# Mutating a minibinder against an Actinomycetes transcriptional regulator

The target is a transcriptional regulator from Actinomycetes.

Target sequence: MAKHEERRPENISSPARSDGPTAPQLESAASTFALLSSPARLHVLWLAAQGAYDVTTLAGRAGINVATMSQHLTKLRLAGLISARKAGRHHIYTVEDPHILTLLQQIFAHIGPDGSLAPDPPRGP

Starting binder sequence: SEMSESLKEFMREMIEIMREDGDISPEIWDLRLSTIEQYMEKNGGSEELEEALYEAQDALDNGEDLEPFIDKFEEAIQ

The predicted pose of the binder on its target:
Amino acid sequence: MAKHEERRPENISSPARSDGPTAPQLESAASTFALLSSPARLHVLWLAAQGAYDVTTLAGRAGINVATMSQHLTKLRLAGLISARKAGRHHIYTVEDPHILTLLQQIFAHIGPDGSLAPDPPRGP
Amino acid sequence: SEMSESLKEFMREMIEIMREDGDISPEIWDLRLSTIEQYMEKNGGSEELEEALYEAQDALDNGEDLEPFIDKFEEAIQ
């Protein structure tokens, strides 16, 4: 079979990299990373990934005031990175998306406690 | 009876956040009113602020416009 199959002339508009991410995927990912470029907001996301907490608990654990925490949580909620579930008049925040949980785990597995990049484990011979 | 400086500062920040955004969805209103309630439960409130919060929560439950309550919260912390 077609070791050498003639085709129509190559699609001139088909770039060699058409199998990569789409432009909307790139834009969405860039917006997400821009939101997470704030160390404080990244910390809030990580804390929400550890359990299901209300705003005052999160503020206490993050060491920031409640209004600032509320603003971080709103931005994360609007971006779809966290969930807010109503329990009475309180809201409970958590990260439910397993893709976000995996992302956080990978980032902080690679970065050591002093902020240096930890090398990958050595490959076996 | 007197409102603490911490409560006033917290409320000024919350009011600023509420005024910066345009029309806020009912979900975001609920999150912010819940934050105010939780703060006052832990740190104390004032009678006027607690009344304004209760009325805002009732308005939210009834699908009413909540933007007038931003002014009411601001008046309560004067």
């Amino acid at each position: 079979m077609a070791k050498h199959e003639e085709r129509r002339p190559e699609n001139i508009s088909s770039p060699a990299r058409s199998d990569g991410p789409t432009a909307p995927q790139l834009e969405s990912a860039a917006s997400t990373f821009a939101l997470l470029s704030s160390p404080a907001r990244l910390h809030v996301l990580w804390l929400a990934a550890q359990g299901a907490y209300d705003v005052t608990t999160l503020a206490g654990r993050a060491g920031i005031n409640v209004a600032t925490m509320s603003q971080h949580l709103t931005k994360l909620r609007l971006a779809g990175l966290i969930s807010a579930r109503k329990a009475g008049r309180h809201h409970i925040y958590t990260v439910e998306d397993p893709h976000i949980l995996t992302l956080l785990q990978q980032i902080f597995a690679h970065i050591g406690p002093d902020g240096s990049l930890a090398p990958d484990p050595p490959r076996g011979p | 009876s007197e409102m603490s400086e911490s409560l006033k500062e917290f409320m000024r920040e919350m009011i600023e956040i509420m005024r910066e955004d345009g029309d806020i969805s009912p979900e975001i209103w609920d999150l912010r009113l819940s934050t105010i309630e939780q703060y006052m439960e832990k740190n104390g409130g004032s009678e006027e602020l607690e009344e304004a919060l209760y009325e805002a929560q009732d308005a939210l439950d009834n699908g009413e416009d909540l933007e007038p309550f931003i002014d009411k919260f601001e008046e309560a912390i004067q």

Every structure and outcome here comes from prediction rather than measurement.

## Step 1: Ser34Glu

Ser34Glu probably impairs binding severely, going by the prediction. Ser34, on binder helix 2, hydrogen bonds to the backbone of target Arg89, and with glutamate the binder has no reliable placement. A position so close to the target's main chain may lack room for a long, charged side chain. The starting sequence remains the working design.

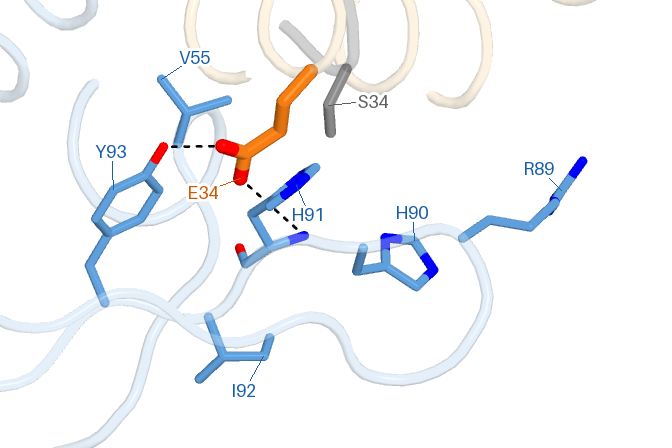
Ser34Glu with target Val55, Arg89, His90, His91, Ile92 and Tyr93, showing the old side chain in gray, the new one in orange and target residues in blue. These views use one predicted model apiece and draw its polar contacts as dashes; some don't hold up in repeat predictions, and the text doesn't count them.

## Step 2: Arg32Thr

There is reason to expect that Arg32Thr makes binding much weaker. Arg32, on binder helix 2, only grazes target Thr74, yet the threonine variant yields no convincing complex. So slight a contact does not explain the loss. Arginine stays.

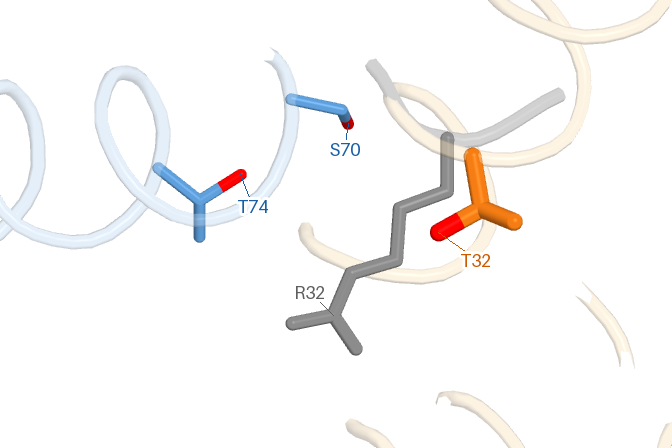
Arg32Thr beside target Ser70 and Thr74.

## Step 3: Glu27Ala

With Glu27Ala, interaction with the target is predicted to be strongly disfavored. Glu27, on binder helix 2, forms a salt bridge with target Arg77. Alanine has neither the charge nor the reach for that, and the docking becomes uncertain. The pair may help anchor the helix, and glutamate is retained.

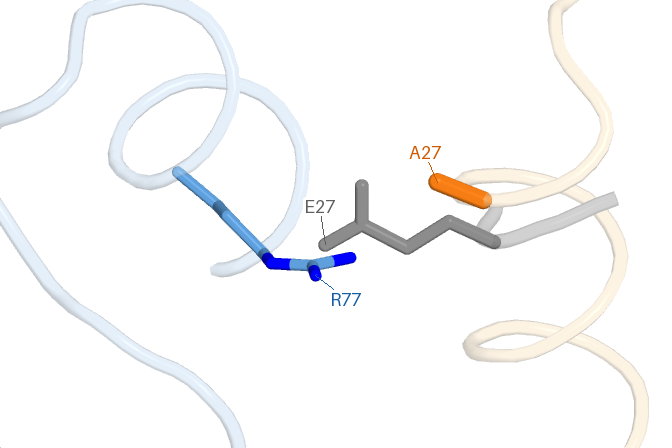
Glu27Ala beside target Arg77.

## Step 4: Ile28Tyr

The Ile28Tyr variant is predicted to associate far more readily than the working design. Both residues pack against target Thr74 and Leu78 from binder helix 2, but the broad aromatic ring plausibly covers this helical surface better.

The neighbors adjust too. Binder Glu27 picks up target Leu78, binder Leu31 reaches target Thr74, and binder Arg32 hydrogen bonds to the backbone of target Ser70, although binder Asp30 stops packing against target His91. Some of the benefit may come from this wider settling. Tyr28 joins the working design.

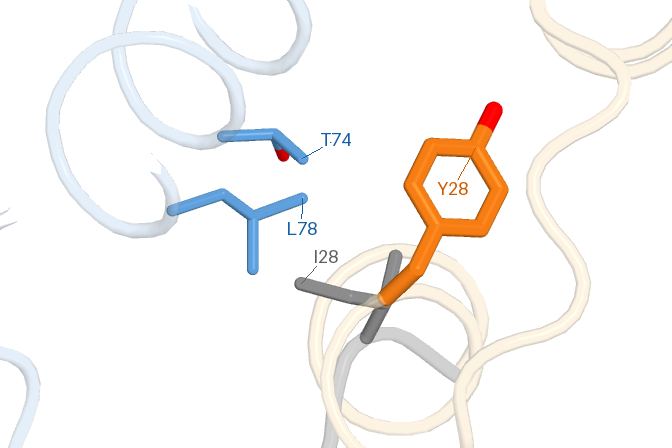
Ile28Tyr with target Thr74 and Leu78.

## Step 5: Leu31Val

Per the model, Leu31Val probably impairs recognition of the target. Leu31, on binder helix 2, lies against target Thr74, Arg77, His91 and Tyr93, spanning a helix and a strand. Valine keeps only His91 and seems too short to bridge them. Binder Arg32 gains a hydrogen bond to target Thr74, but other contacts go, including the hydrogen bond from binder Ser34 to target His91. Leucine stays.

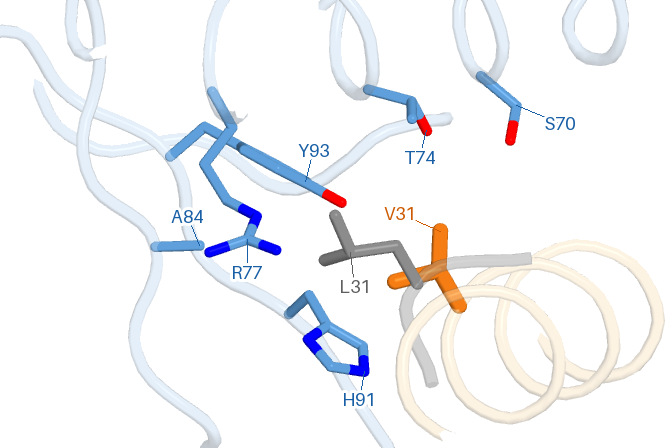
Leu31Val among target Ser70, Thr74, Arg77, Ala84, His91 and Tyr93.

## Step 6: Glu27Trp

Applied to this binder, Glu27Trp is predicted to be highly detrimental to binding. Binder Glu27 now rests against target Arg77 and Leu78 while keeping its salt bridge, and tryptophan leaves no dependable bound arrangement. With both a small and a bulky neutral replacement failing, the missing charge is the likely common cause. The mutation is dropped.

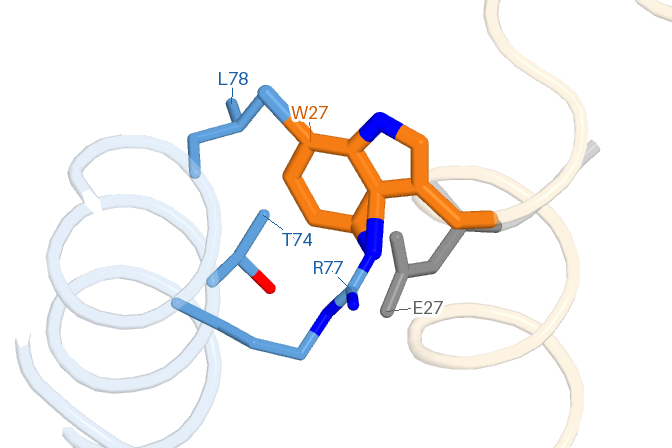
Glu27Trp with target Thr74, Arg77 and Leu78.

## Step 7: Glu37Tyr

Glu37Tyr probably impairs binding, according to the model. In the working design, Glu37 on helix 2 both packs and forms a salt bridge with Arg89 in a target loop. Tyrosine preserves only the packing. Binder Ser34 gains contact with target His91, while binder Arg32 loses packing against target Ser70. The ring appears a poor trade for the charge pair, so glutamate stays.

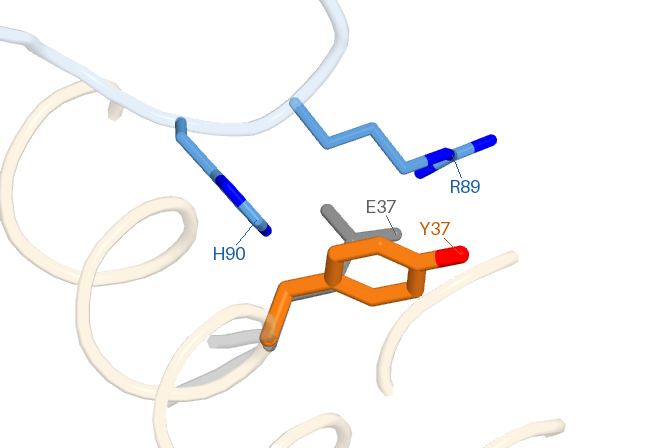
Glu37Tyr beside target Arg89 and His90.

## Step 8: Gln38Glu

There is reason to expect that Gln38Glu makes binding stronger. Gln38, on binder helix 2, hydrogen bonds to target Asp54 and Thr56 and touches target His90. Glutamate still lies against Asp54 and His90, and now accepts hydrogen bonds from both the side chain and the backbone of Thr56.

It gives up the hydrogen bond to Asp54 and puts a like charge beside it. A carboxylate is a good partner for a backbone NH, though, which may outweigh the repulsion. Glu38 is carried forward with Tyr28.

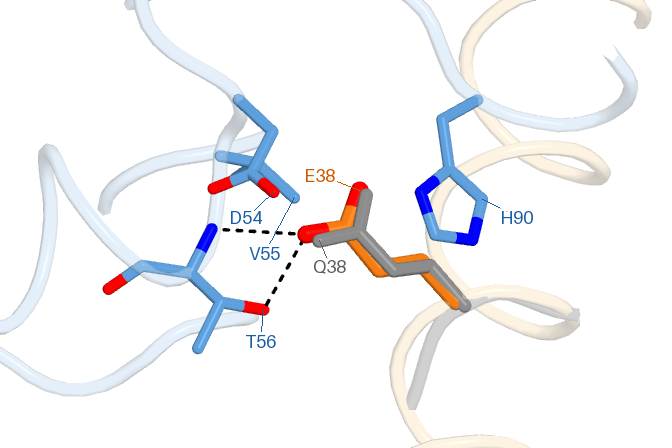
Gln38Glu with target Asp54, Val55, Thr56 and His90.

## Step 9: Arg32Leu

With Arg32Leu, the interaction is expected to be heavily disfavored. Binder Arg32 now hydrogen bonds to the backbone and side chain of target Ser70, and lies along that residue and target Thr74. The leucine variant cannot be placed with confidence, possibly because a hydrocarbon side chain cannot donate those bonds. Arginine is kept.

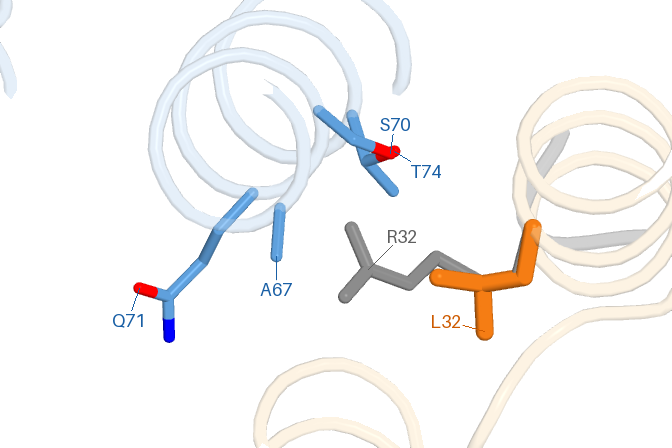
Arg32Leu overlaid on the earlier design's pose, with target Ala67, Ser70, Gln71 and Thr74.

## Step 10: Leu31Val

The Leu31Val variant, now made with Glu38 present, is predicted to associate far less readily than the working design. This time valine holds target Thr74 and Arg77 and loses target His91 and Tyr93, while binder Thr35 gains target Val55. Valine keeps the opposite side from step 5, again suggesting that it cannot reach both. Leucine remains.

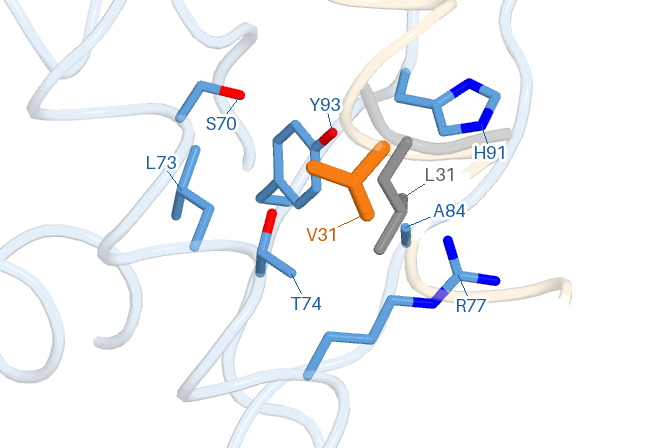
Leu31Val among target Ser70, Leu73, Thr74, Arg77, Ala84, His91 and Tyr93.

## Step 11: Tyr39Leu

Per the model, Tyr39Leu probably impairs recognition badly. Tyr39, on binder helix 2, sits against target Val66, and leucine leaves the binding mode unresolved. Hydrophobic character alone seems insufficient. The ring's reach or shape may matter, though the contact does not settle which. Tyrosine stays.

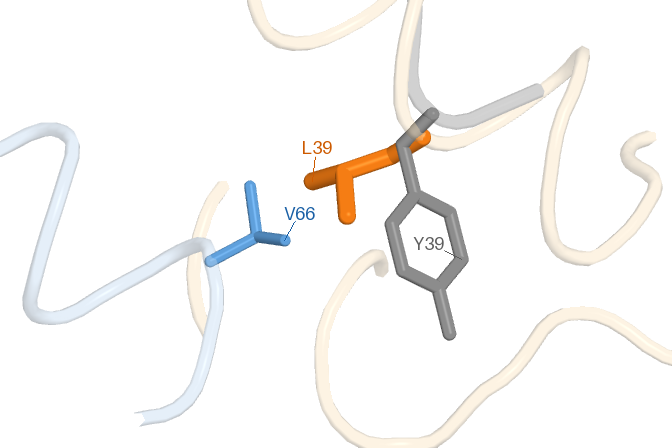
Tyr39Leu beside target Val66.

## Step 12: Leu31Phe

Leu31Phe is predicted to be very detrimental to binding. Phenylalanine keeps target Arg77, His91 and Tyr93 but exchanges target Thr74 for Ala84. Meanwhile binder Glu27 loses its packing against Arg77, and both it and binder Tyr28 lose target Leu78. The larger ring may lever these neighbors off the target helix. It is not adopted.

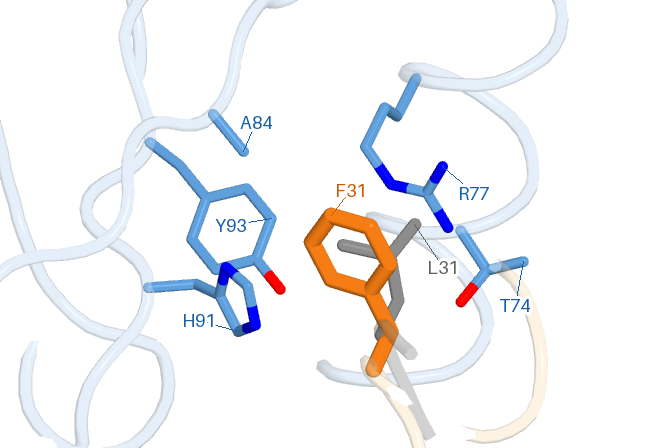
Leu31Phe among target Thr74, Arg77, Ala84, His91 and Tyr93.

## Step 13: Glu41Asp

Glu41Asp probably makes little difference to predicted binding. On binder helix 2, either acid hydrogen bonds to target His90, and aspartate adds a salt bridge with target Arg89. The extra pairing brings no clear benefit, perhaps because that arginine already has binder Glu37 as a partner. The working design keeps Glu41.

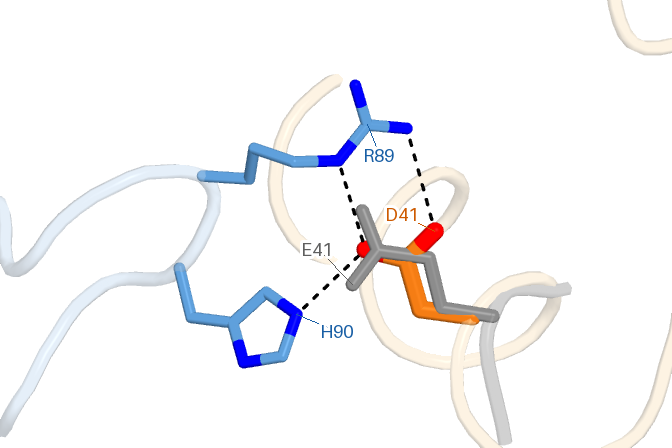
Glu41Asp with target Arg89 and His90.

## Step 14: Asp30Pro

There is reason to expect that Asp30Pro makes binding far weaker. Binder Asp30 forms a salt bridge with target Lys86 and a hydrogen bond with target His91, and no trustworthy complex emerges with proline. Proline removes the carboxylate and may also distort binder helix 2, effects this step cannot separate. Aspartate stays.

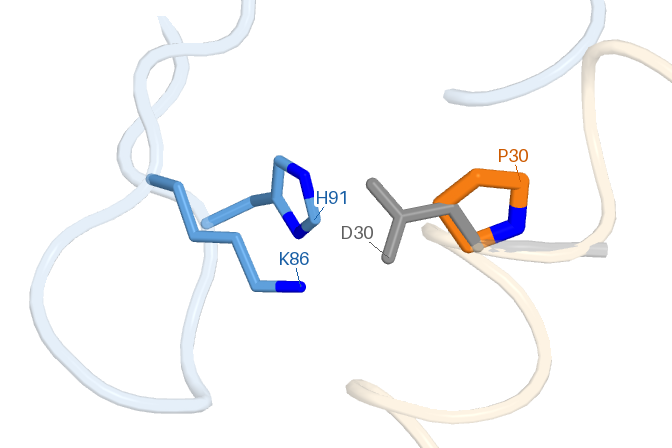
Asp30Pro overlaid on the earlier design's pose, with target Lys86 and His91.

## Step 15: Asp21Lys

With Asp21Lys, the modelled interaction is strongly disfavored. Asp21, on binder helix 1, only brushes target Gln71 and Lys75, and lysine finds no lasting contact. Losing a negative charge near Lys75 could matter, but the contacts do not account for so large a drop. Aspartate is retained.

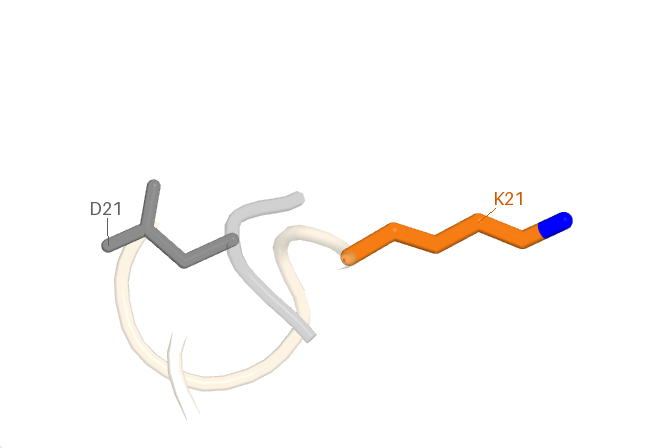
Asp21Lys with the old binder overlaid on the new pose and no target residue near enough to draw.

## Step 16: Phe10Asn

The Phe10Asn variant is predicted to associate much less readily than the working design. Phe10, on binder helix 1, covers target Val66 and Ala67, whereas asparagine makes no consistent contact. Binder Met14 picks up Val66, and binder Glu27 loses packing against target Arg77. A small polar amide presumably suits this nonpolar patch poorly. Phenylalanine stays.

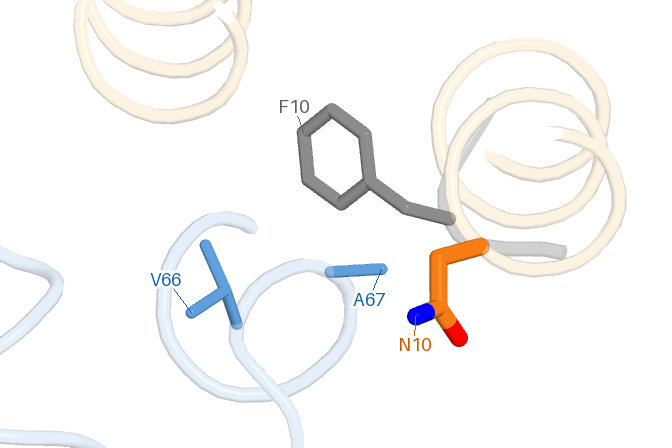
Phe10Asn beside target Val66 and Ala67.

## Step 17: Glu13Gln

Per the model, Glu13Gln probably impairs recognition. Both side chains rest on target Ala67 from binder helix 1, but only glutamate hydrogen bonds to target Asn65. Since their shapes are so similar, the likely difference is that the carboxylate is the stronger acceptor. Glutamate is kept.

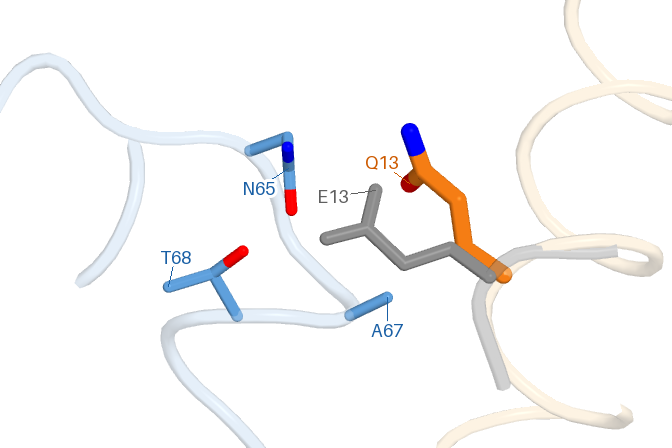
Glu13Gln with target Asn65, Ala67 and Thr68.

## Step 18: Asp21Tyr

Applied to this binder, Asp21Tyr is predicted to be highly detrimental to binding. Binder Asp21 has only glancing contact with target Gln71 and Lys75, yet tyrosine leaves the whole docking in doubt. Like lysine, it adds bulk and removes the acid, so either could be responsible. The mutation is discarded.

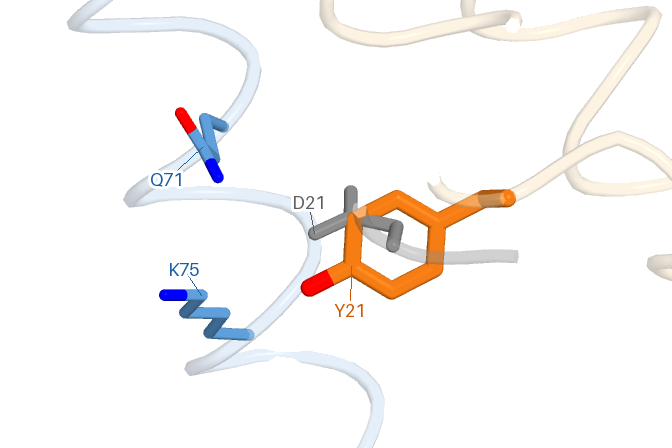
Asp21Tyr beside target Gln71 and Lys75.

## Step 19: Arg32Thr

Arg32Thr, now made alongside Tyr28 and Glu38, probably impairs binding severely in the model. Again no credible complex forms. Threonine can hydrogen bond, but it is likely too short to reproduce arginine's bonds to target Ser70 and its packing against target Thr74. Arginine stays.

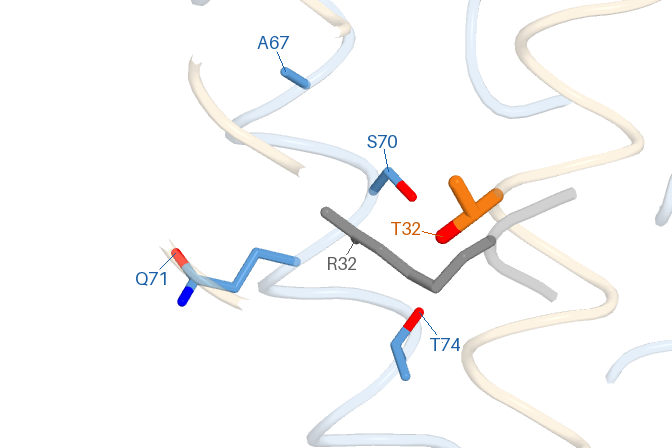
Arg32Thr overlaid on the earlier design's pose, with target Ala67, Ser70, Gln71 and Thr74.

## The final design: Ile28Tyr + Gln38Glu

The best design overall carries Ile28Tyr + Gln38Glu. It is predicted to bind far better than the start, and its interface is modelled with confidence.

Final binder sequence: SEMSESLKEFMREMIEIMREDGDISPEYWDLRLSTIEEYMEKNGGSEELEEALYEAQDALDNGEDLEPFIDKFEEAIQ

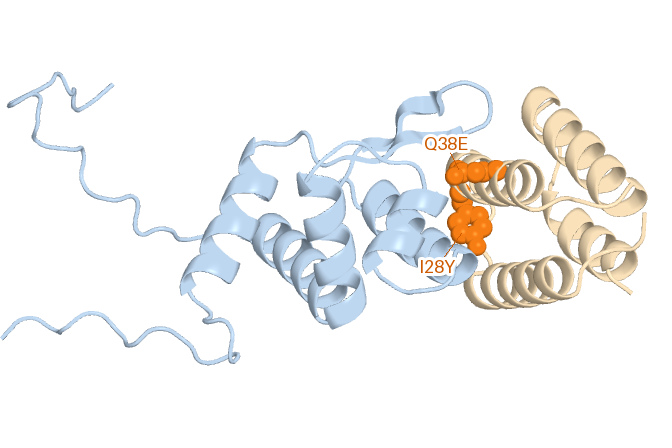
The final complex, with the target pale blue, the binder pale orange and the Ile28Tyr + Gln38Glu side chains as orange spheres.

## What this target wants from a binder

The predictions favor an interface carried mainly by binder helix 2. Tyrosine at 28 covers target Thr74 and Leu78, while leucine at 31 spans from that helix to target His91 and Tyr93. Aromatic rings at binder positions 10 and 39 suit the nonpolar patch around target Val66.

Around this packing, they favor acids: binder Glu27 for target Arg77, Asp30 for target Lys86, Glu37 for target Arg89, Glu13 for target Asn65 and Glu38 for target Thr56. Either acid serves at binder position 41. They also prefer a long hydrogen bond donor, arginine, at 32 for target Ser70, and a small serine at 34 against the target backbone.

The changes they discourage are swapping binder Leu31 for valine or phenylalanine, removing those acids or rings, putting glutamate at 34 and putting proline at 30. Light contact is no guarantee that a position is free to change, since every replacement tried for binder Asp21 and Arg32 sharply lowers predicted binding.